Q: An arginine stands out as the only positively charged residue in a largely hydrophobic site on the target, a bacterial protein of the polyketide cyclase/dehydrase and lipid transport family. A nanobody is the binder, and both chains are numbered sequentially.

Target: MSKQLSAHVGIAATPERVWEVLTDLAAYPEWNPFIVRAEGAVGPGRRLTLTMQPVGGRAMTMRPRLIEVDAGRVLRWRGRLVMPGLMDAEHTFALQPQAGGTRLVQSETFRGILVPFVAASLDRSTLPAFAAMNEALKRRAEEPARTGAVAAGGTGSGTP

Starting nanobody: QVQLQESGGGLVQAGGSLRLSCAASGSIDDDTTVGWYRQAPGKLRELVAAILPRNYLLYADSVKGRFTISRDNAKNTVYLQMNSLKAEDTAVYYCNALDHEGAFFYEYWGQGTQVTVSS

Backbone model:
Amino acid sequence: MSKQLSAHVGIAATPERVWEVLTDLAAYPEWNPFIVRAEGAVGPGRRLTLTMQPVGGRAMTMRPRLIEVDAGRVLRWRGRLVMPGLMDAEHTFALQPQAGGTRLVQSETFRGILVPFVAASLDRSTLPAFAAMNEALKRRAEEPARTGAVAAGGTGSGTP
Amino acid sequence: QVQLQESGGGLVQAGGSLRLSCAASGSIDDDTTVGWYRQAPGKLRELVAAILPRNYLLYADSVKGRFTISRDNAKNTVYLQMNSLKAEDTAVYYCNALDHEGAFFYEYWGQGTQVTVSS
Repeated sequence: MSKQLSAHVGIAATPERVWEVLTDLAAYPEWNPFIVRAEGAVGPGRRLTLTMQPVGGRAMTMRPRLIEVDAGRVLRWRGRLVMPGLMDAEHTFALQPQAGGTRLVQSETFRGILVPFVAASLDRSTLPAFAAMNEALKRRAEEPARTGAVAAGGTGSGTP
Repeated sequence: QVQLQESGGGLVQAGGSLRLSCAASGSIDDDTTVGWYRQAPGKLRELVAAILPRNYLLYADSVKGRFTISRDNAKNTVYLQMNSLKAEDTAVYYCNALDHEGAFFYEYWGQGTQVTVSS
């Protein structure tokens, strides 16, 4: 059994800027409404530790493996529930240059025998979470630089 | 939070039977996927049997007709009746529960119980 979710957003920033936000794992708590903590090294084959906070639900931690890291174009990871065949998920962020910035497509493909039992919940709750994450990523990536070309780290206050 | 404790493993002759039990410390219900997995030395952990939501039963091909999974929700216990045991059934057997809220599954594992089938 297989199911795919996909959500997209246009971002008024370069693919390189979107990539910087997406791969700055330490900053996820500052902007990401769904992945509230992210740790690990960004490279093919590396594991991430992601803490997710569903709306109205319990936090959960997962440790997916990065399977594609193509800077400025694709970040993809794979998670596995228990063992092959029950439920596997591949999560993809695809960045496409477009007029005015970047088209971001966030998608996830779920495979396994448990997929039918959660399919309605994926549409009802997971897809809107992707959309919310897309909007938060867009907002973060479109923020102007806070301290210019040589800034070491701004306080972040006062910049609408 | 669910804690799982397996019991009932041991040494048995080929052709014999064992019954494994998995006691859960928290409530498990019909939406909780429960199952038994096993791992032999040098091999990957594999599914043996599971009870999916709506009491859909799943068995590995290698155990169909010989093993029966069941649960007693009033006792918070999952069982695996293993009959016609073979040497290749030798492994550590683990109880697993997947509690889900919406589309998320929360995994809980027991510590495992050894089953050794002598030929």

How do they meet?

A: The binder's CDR3 spans that arginine, Arg58, and the target loop carrying Leu81, Val82 and Met83, while CDR2 lies against the target's Ile113, Leu114 and Phe117. All structures and binding changes here are computed, with no confirmation by measurement. Each mutant is compared with the parent sequence, the best design up to that point.

Q: What does Y106H do to the interaction?

A: Nothing notable is predicted, and the parent sequence stays. In CDR3, histidine still rests on the target's Arg58 and Met60 but loses tyrosine's hydrogen bond to the Arg58 backbone, which suggests that bond is dispensable here.

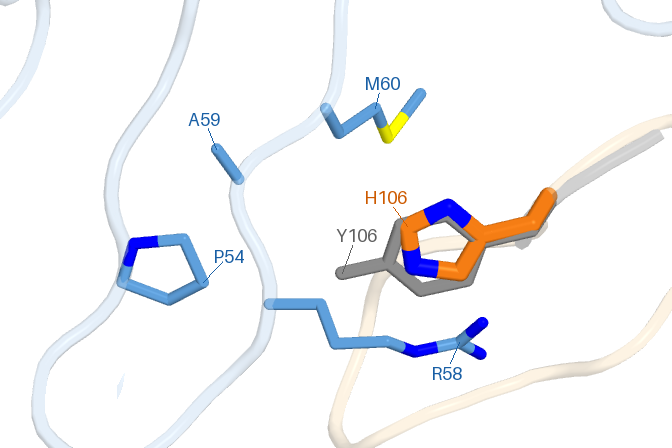
Y106H beside the target's Arg58 and Met60, with the old side chain gray, the new one orange and target residues blue. These views use one predicted model apiece and draw its polar contacts as dashes; the text counts only contacts that most of the models share.

Q: True or false: P53F/D99K/E107M would boost affinity.

A: False; predicted affinity goes down. Position 53 in CDR2 still meets the target's Phe117. In CDR3, Lys99 gives up aspartate's salt bridge to the target's Arg58, and Met107 loses glutamate's contacts with the target's Leu81 and Val82, including a backbone hydrogen bond. Either loss could contribute.

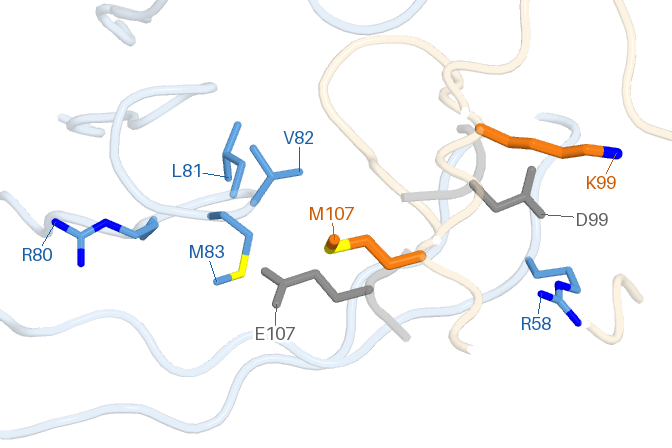
E107M and D99K with the target's Arg58, Leu81, Val82 and Met83.

Q: Will the target be bound less tightly after H100V/E101D/A103H?

A: Yes, less tightly, in the model. Val100 gains contact with the target's Val118, and His103 reaches its Phe34, Phe110 and Thr126 and hydrogen-bonds to its Glu108. However, the shorter Asp101 turns to the target's Ser125, and both salt bridges to its Arg58 disappear, perhaps outweighing the gains.

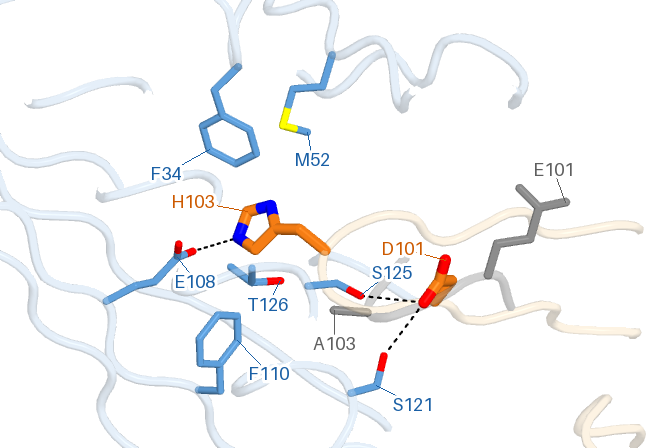
A103H and E101D near the target's Phe34, Glu108, Ser125 and Thr126, with the old binder laid onto the new pose.

Q: Is R54Y/N96L/F105D a gain, a loss or neutral for binding?

A: A large predicted loss, with no reliable placement of the binder. Its Arg54 and Asn96 only graze the target in the parent sequence, whereas Phe105 in CDR3 nestles among the target's Leu81, Met87, Leu114 and Val118. A charge in that oily pocket is the likeliest culprit, though three substitutions arrive together.

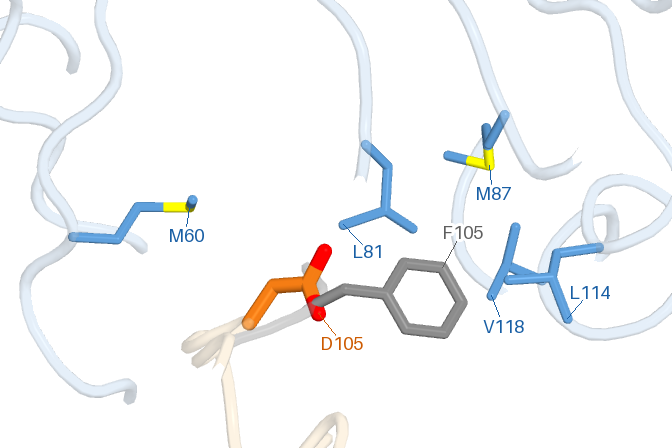
F105D among the target's Leu81, Met87, Leu114 and Val118, with the mutant laid onto the earlier pose.

Q: Say what T33W/D99L/H100V does to the interaction.

A: It is predicted to loosen it greatly, leaving the binding geometry uncertain. Leucine cannot replace Asp99's salt bridge to the target's Arg58, and tryptophan may be too bulky in CDR1, where Thr33 just brushes the target's Leu114. Val100's share is unknown.

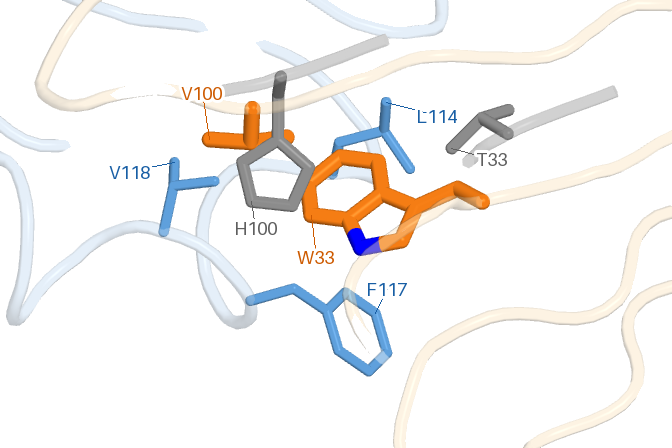
T33W and H100V with the target's Leu114, Phe117 and Val118.

Q: True or false: L98V would raise affinity.

A: False; computed affinity falls. Leu98 in CDR3 touches the target's Leu81 and Val82, while valine reaches only Val82. The framework's Tyr37 and Leu47 also lose contacts with that loop. A side chain one carbon shorter probably fills the space less well.

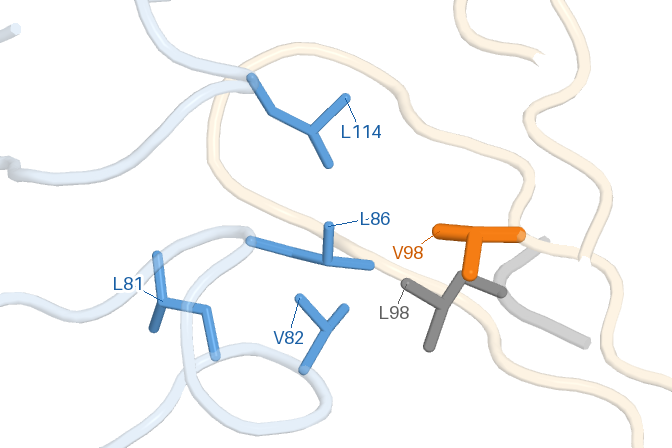
L98V beside the target's Leu81 and Val82.

Q: Will the target be held less tightly after T33V/H100W/A103M?

A: No, more tightly by prediction, and this becomes the parent sequence. Val33 remains marginal. Trp100 lies on the target's helical Phe117 and Val118, where histidine hardly made contact. Met103 extends to the target's Phe34, Met62, Glu108 and Phe110, and its backbone hydrogen-bonds to Thr126 there. Both larger side chains plausibly bury more hydrophobic surface, but the credit cannot be divided.

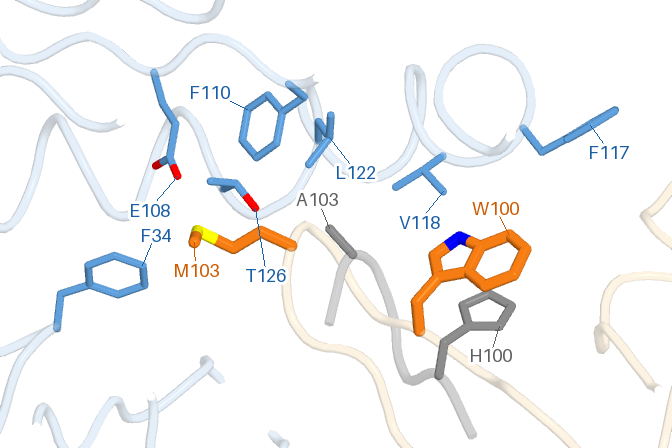
A103M and H100W with the target's Phe34, Phe110, Phe117, Val118 and Thr126.

Q: Label N96R/F105N/Y106L as gain, loss or neutral.

A: A large computed loss, without a dependable model of the complex. The binder's Asn96 has no lasting contact to lose, but its Tyr106 covers the target's Arg58 and Met60, and its Phe105 fills the hydrophobic pocket. Small, polar asparagine seems poorly suited to that pocket, although the other substitutions may contribute.

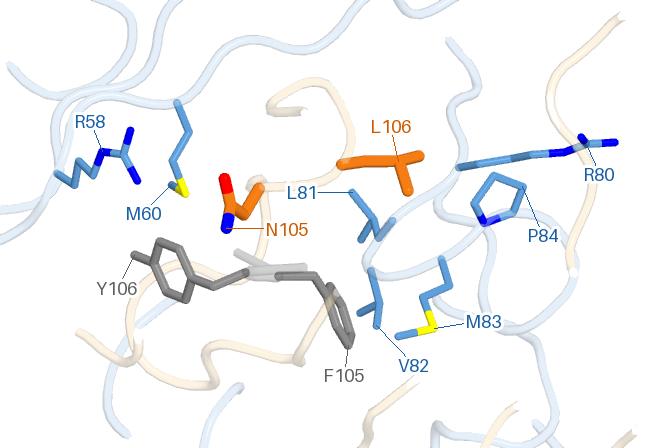
F105N and Y106L with the target's Arg58, Met60, Leu81 and Val82.

Q: What does L52F do to the interaction?

A: The predicted interaction holds level, so the parent sequence stays. In CDR2, phenylalanine keeps leucine's contacts with the target's Ile113 and Phe117 and adds Leu114. This patch apparently accepts either hydrophobic side chain.

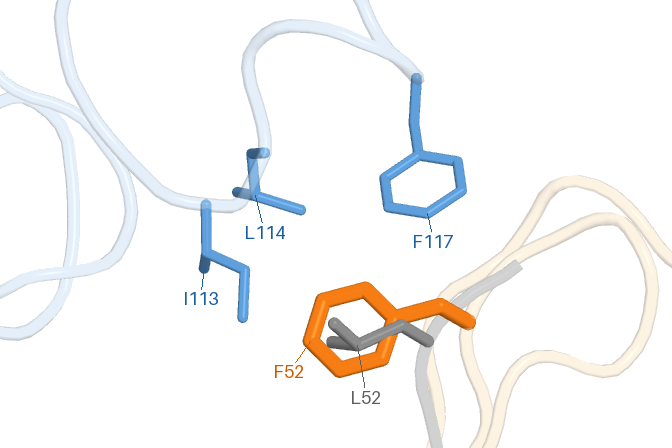
L52F against the target's Ile113, Leu114 and Phe117.

Q: True or false: P53D would boost affinity.

A: False; predicted affinity drops sharply. Aspartate still touches the target's Phe117, but a carboxylate is a poor partner for an aromatic face, and removing proline may relax CDR2. The binder's Arg54 also slips off that ring, and CDR3 loses contacts with the target's Met60 and Met62.

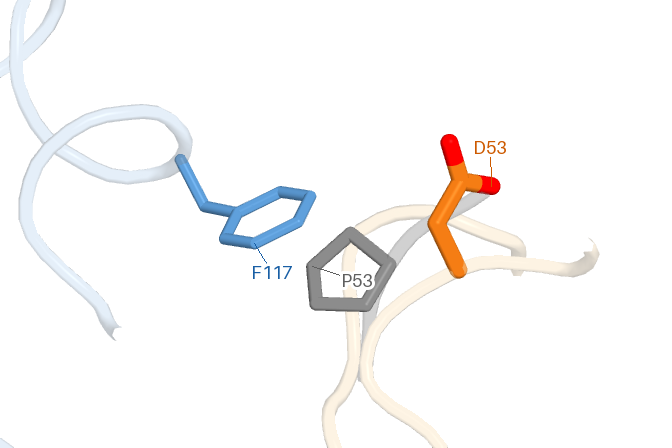
P53D beside the target's Phe117.

Q: Will the target be bound less tightly after L58I/G102R/F105Y?

A: Yes, far less tightly in the prediction, which settles on no clear arrangement. In the parent sequence, Leu58 touches the target's Ile113, and Gly102's backbone hydrogen-bonds to the target's Ser121 and Ser125. Arginine may not fit so close to the helix, and Tyr105 would bring a hydroxyl into nonpolar surroundings. Neither explanation is isolated.

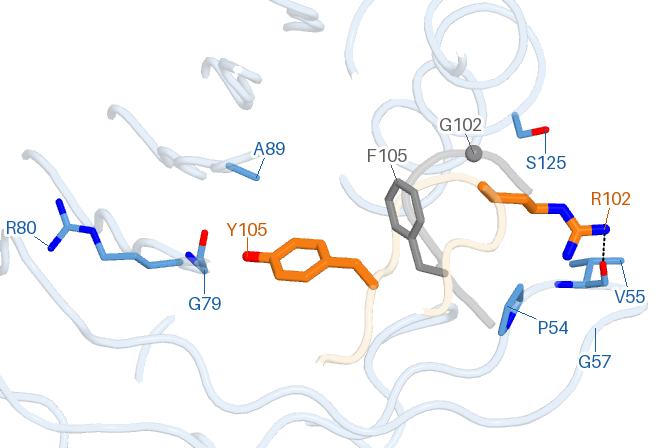
F105Y and G102R with the target's Pro54, Arg80 and Ser125.

Q: Gain, loss or neutral for Y56M/N96F/M103Q?

A: A predicted loss. Met56 in CDR2 adds the target's Ile113, and Phe96 finds its Met83. Gln103, however, keeps the target's Phe110 and Thr126 while letting go of Phe34, Met62 and Glu108. A polar amide may suit this mostly nonpolar recess less well than methionine does.

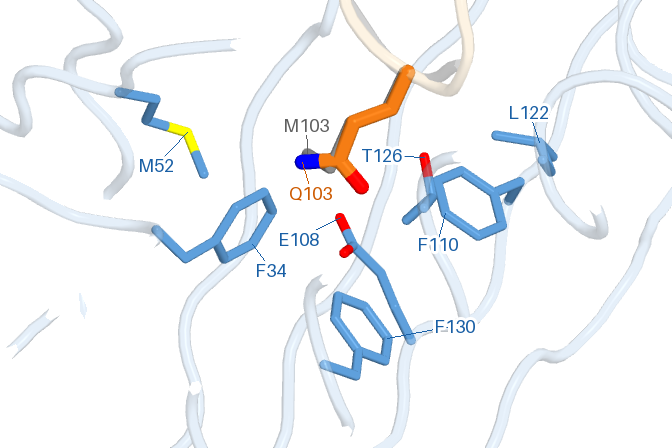
M103Q with the target's Phe34, Glu108, Phe110 and Thr126.

Q: Say what F104I does to the interaction.

A: It tightens the modelled interaction and is carried forward. Isoleucine retains the target's Phe34, Met52, Pro54 and Met60, giving up Met62. Next door in CDR3, Met103 also leaves Met62 and now reaches the target's Met52 and Phe130. The smaller side chain may let its neighbor settle in more snugly.

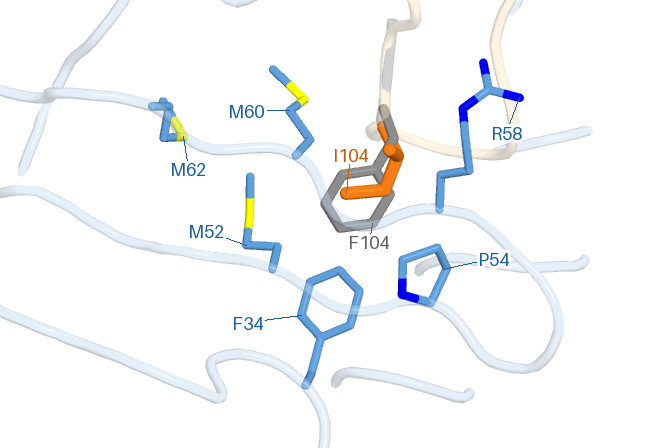
F104I among the target's Phe34, Met52, Pro54, Met60 and Met62.

Q: True or false: F105D on its own would increase affinity.

A: False; computed affinity plunges, and the binder has no trustworthy position. Phe105 sits against the target's Leu81, Val82, Met87 and Val118, whose side chains cannot compensate a buried charge. This substitution alone is enough to disrupt the predicted complex.

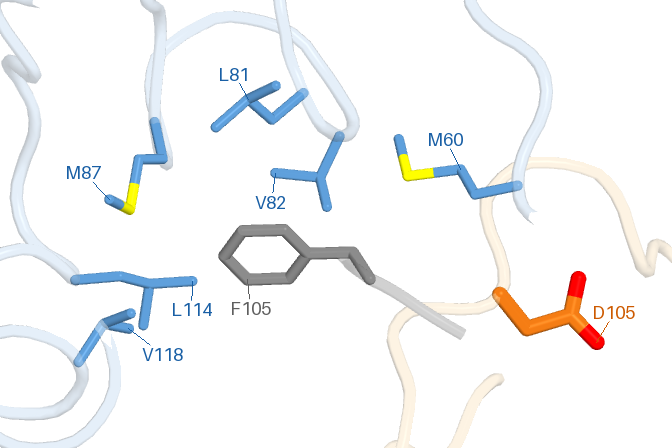
F105D among the target's Leu81, Val82, Met87 and Val118, with the mutant laid onto the earlier pose.

Q: Will the target be held less tightly after L52F/L98I/E107W?

A: No, it is expected to be held more tightly, making this the parent sequence. Phe52 again adds the target's Leu114. Ile98 and Trp107 keep the target's Val82 and both gain its Met83, covering more of that hydrophobic loop. Since L52F alone was neutral earlier, the CDR3 pair may matter more, but neither is tested separately.

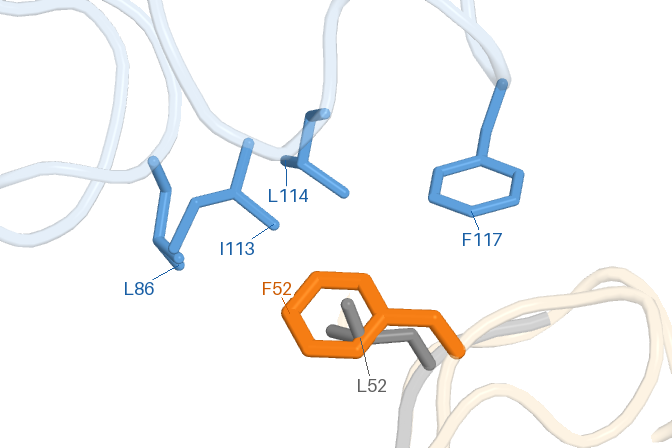
L52F with the target's Ile113, Leu114 and Phe117.

Q: Label Y106W as gain, loss or neutral.

A: A large predicted loss. Tryptophan stays on the target's Arg58, adds Met60, and moves the backbone hydrogen bond from Arg58 to Ala59. Elsewhere, the binder's Ile98, Trp100 and Met103 each lose a contact while Asp99 and Trp107 gain some. The bigger ring may displace CDR3, but the contacts do not explain so large a drop.

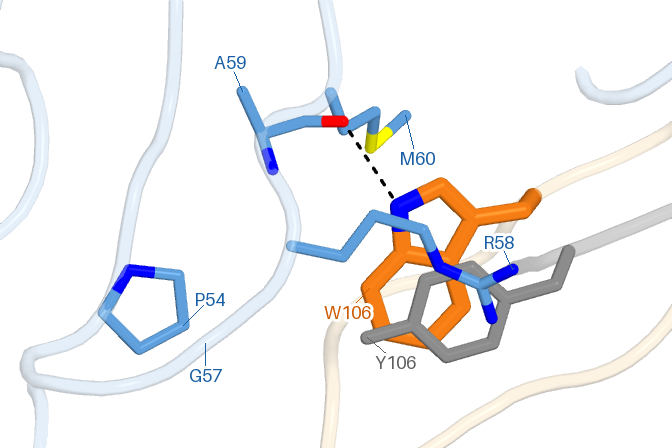
Y106W beside the target's Arg58, Ala59 and Met60.

Q: What does W100D/M103S/F105L do to the interaction?

A: It is predicted to loosen it severely, with no convincing docked structure. Three large hydrophobic side chains shrink at once: Trp100 on the target's Phe117 and Val118, Met103 in the recess by its Phe34 and Phe130, and Phe105 by its Leu81 and Met87. The first two also turn charged or polar, so leucine cannot be judged separately.

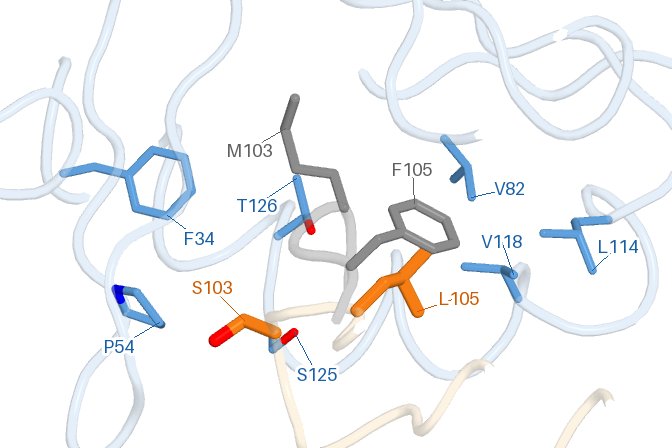
M103S and F105L near the target's Phe34, Val82, Val118 and Thr126, with the mutant laid onto the earlier pose.

Q: Which design is best overall?

A: The one carrying T33V/L52F/L98I/H100W/A103M/F104I/E107W. It is predicted to bind far better than the start, through a confidently modelled interface.

Final nanobody: QVQLQESGGGLVQAGGSLRLSCAASGSIDDDTVVGWYRQAPGKLRELVAAIFPRNYLLYADSVKGRFTISRDNAKNTVYLQMNSLKAEDTAVYYCNAIDWEGMIFYWYWGQGTQVTVSS

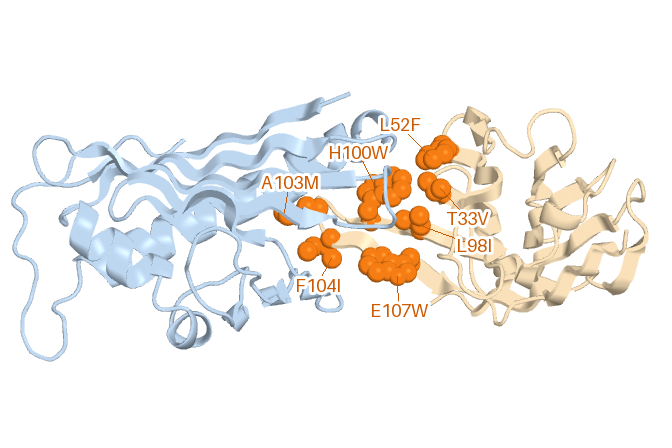
The final complex, with the target pale blue, the binder pale orange and side chains that differ from the start as orange spheres.

Q: What does this target want from a binder?

A: The predictions favor a hydrophobic CDR3 shaped to the site: Phe105 in the pocket by the target's Leu81 and Met87, Met103 and Ile104 around its Phe34, Trp100 on its Phe117 and Val118, and Ile98 and Trp107 over its Val82 and Met83. The best design also keeps Gly102 close to the target's helical serines and Tyr106 on its Arg58, where histidine is tolerated in the starting design. In CDR2, the predictions favor Pro53 against the target's Phe117, with leucine or phenylalanine at 52.

They disfavor aspartate at binder positions 53 and 105, valine at 98 and tryptophan at 106. Polar replacements at 103 fare poorly too, though only in combinations. Extra bulk or extra contacts alone do not ensure better predicted binding.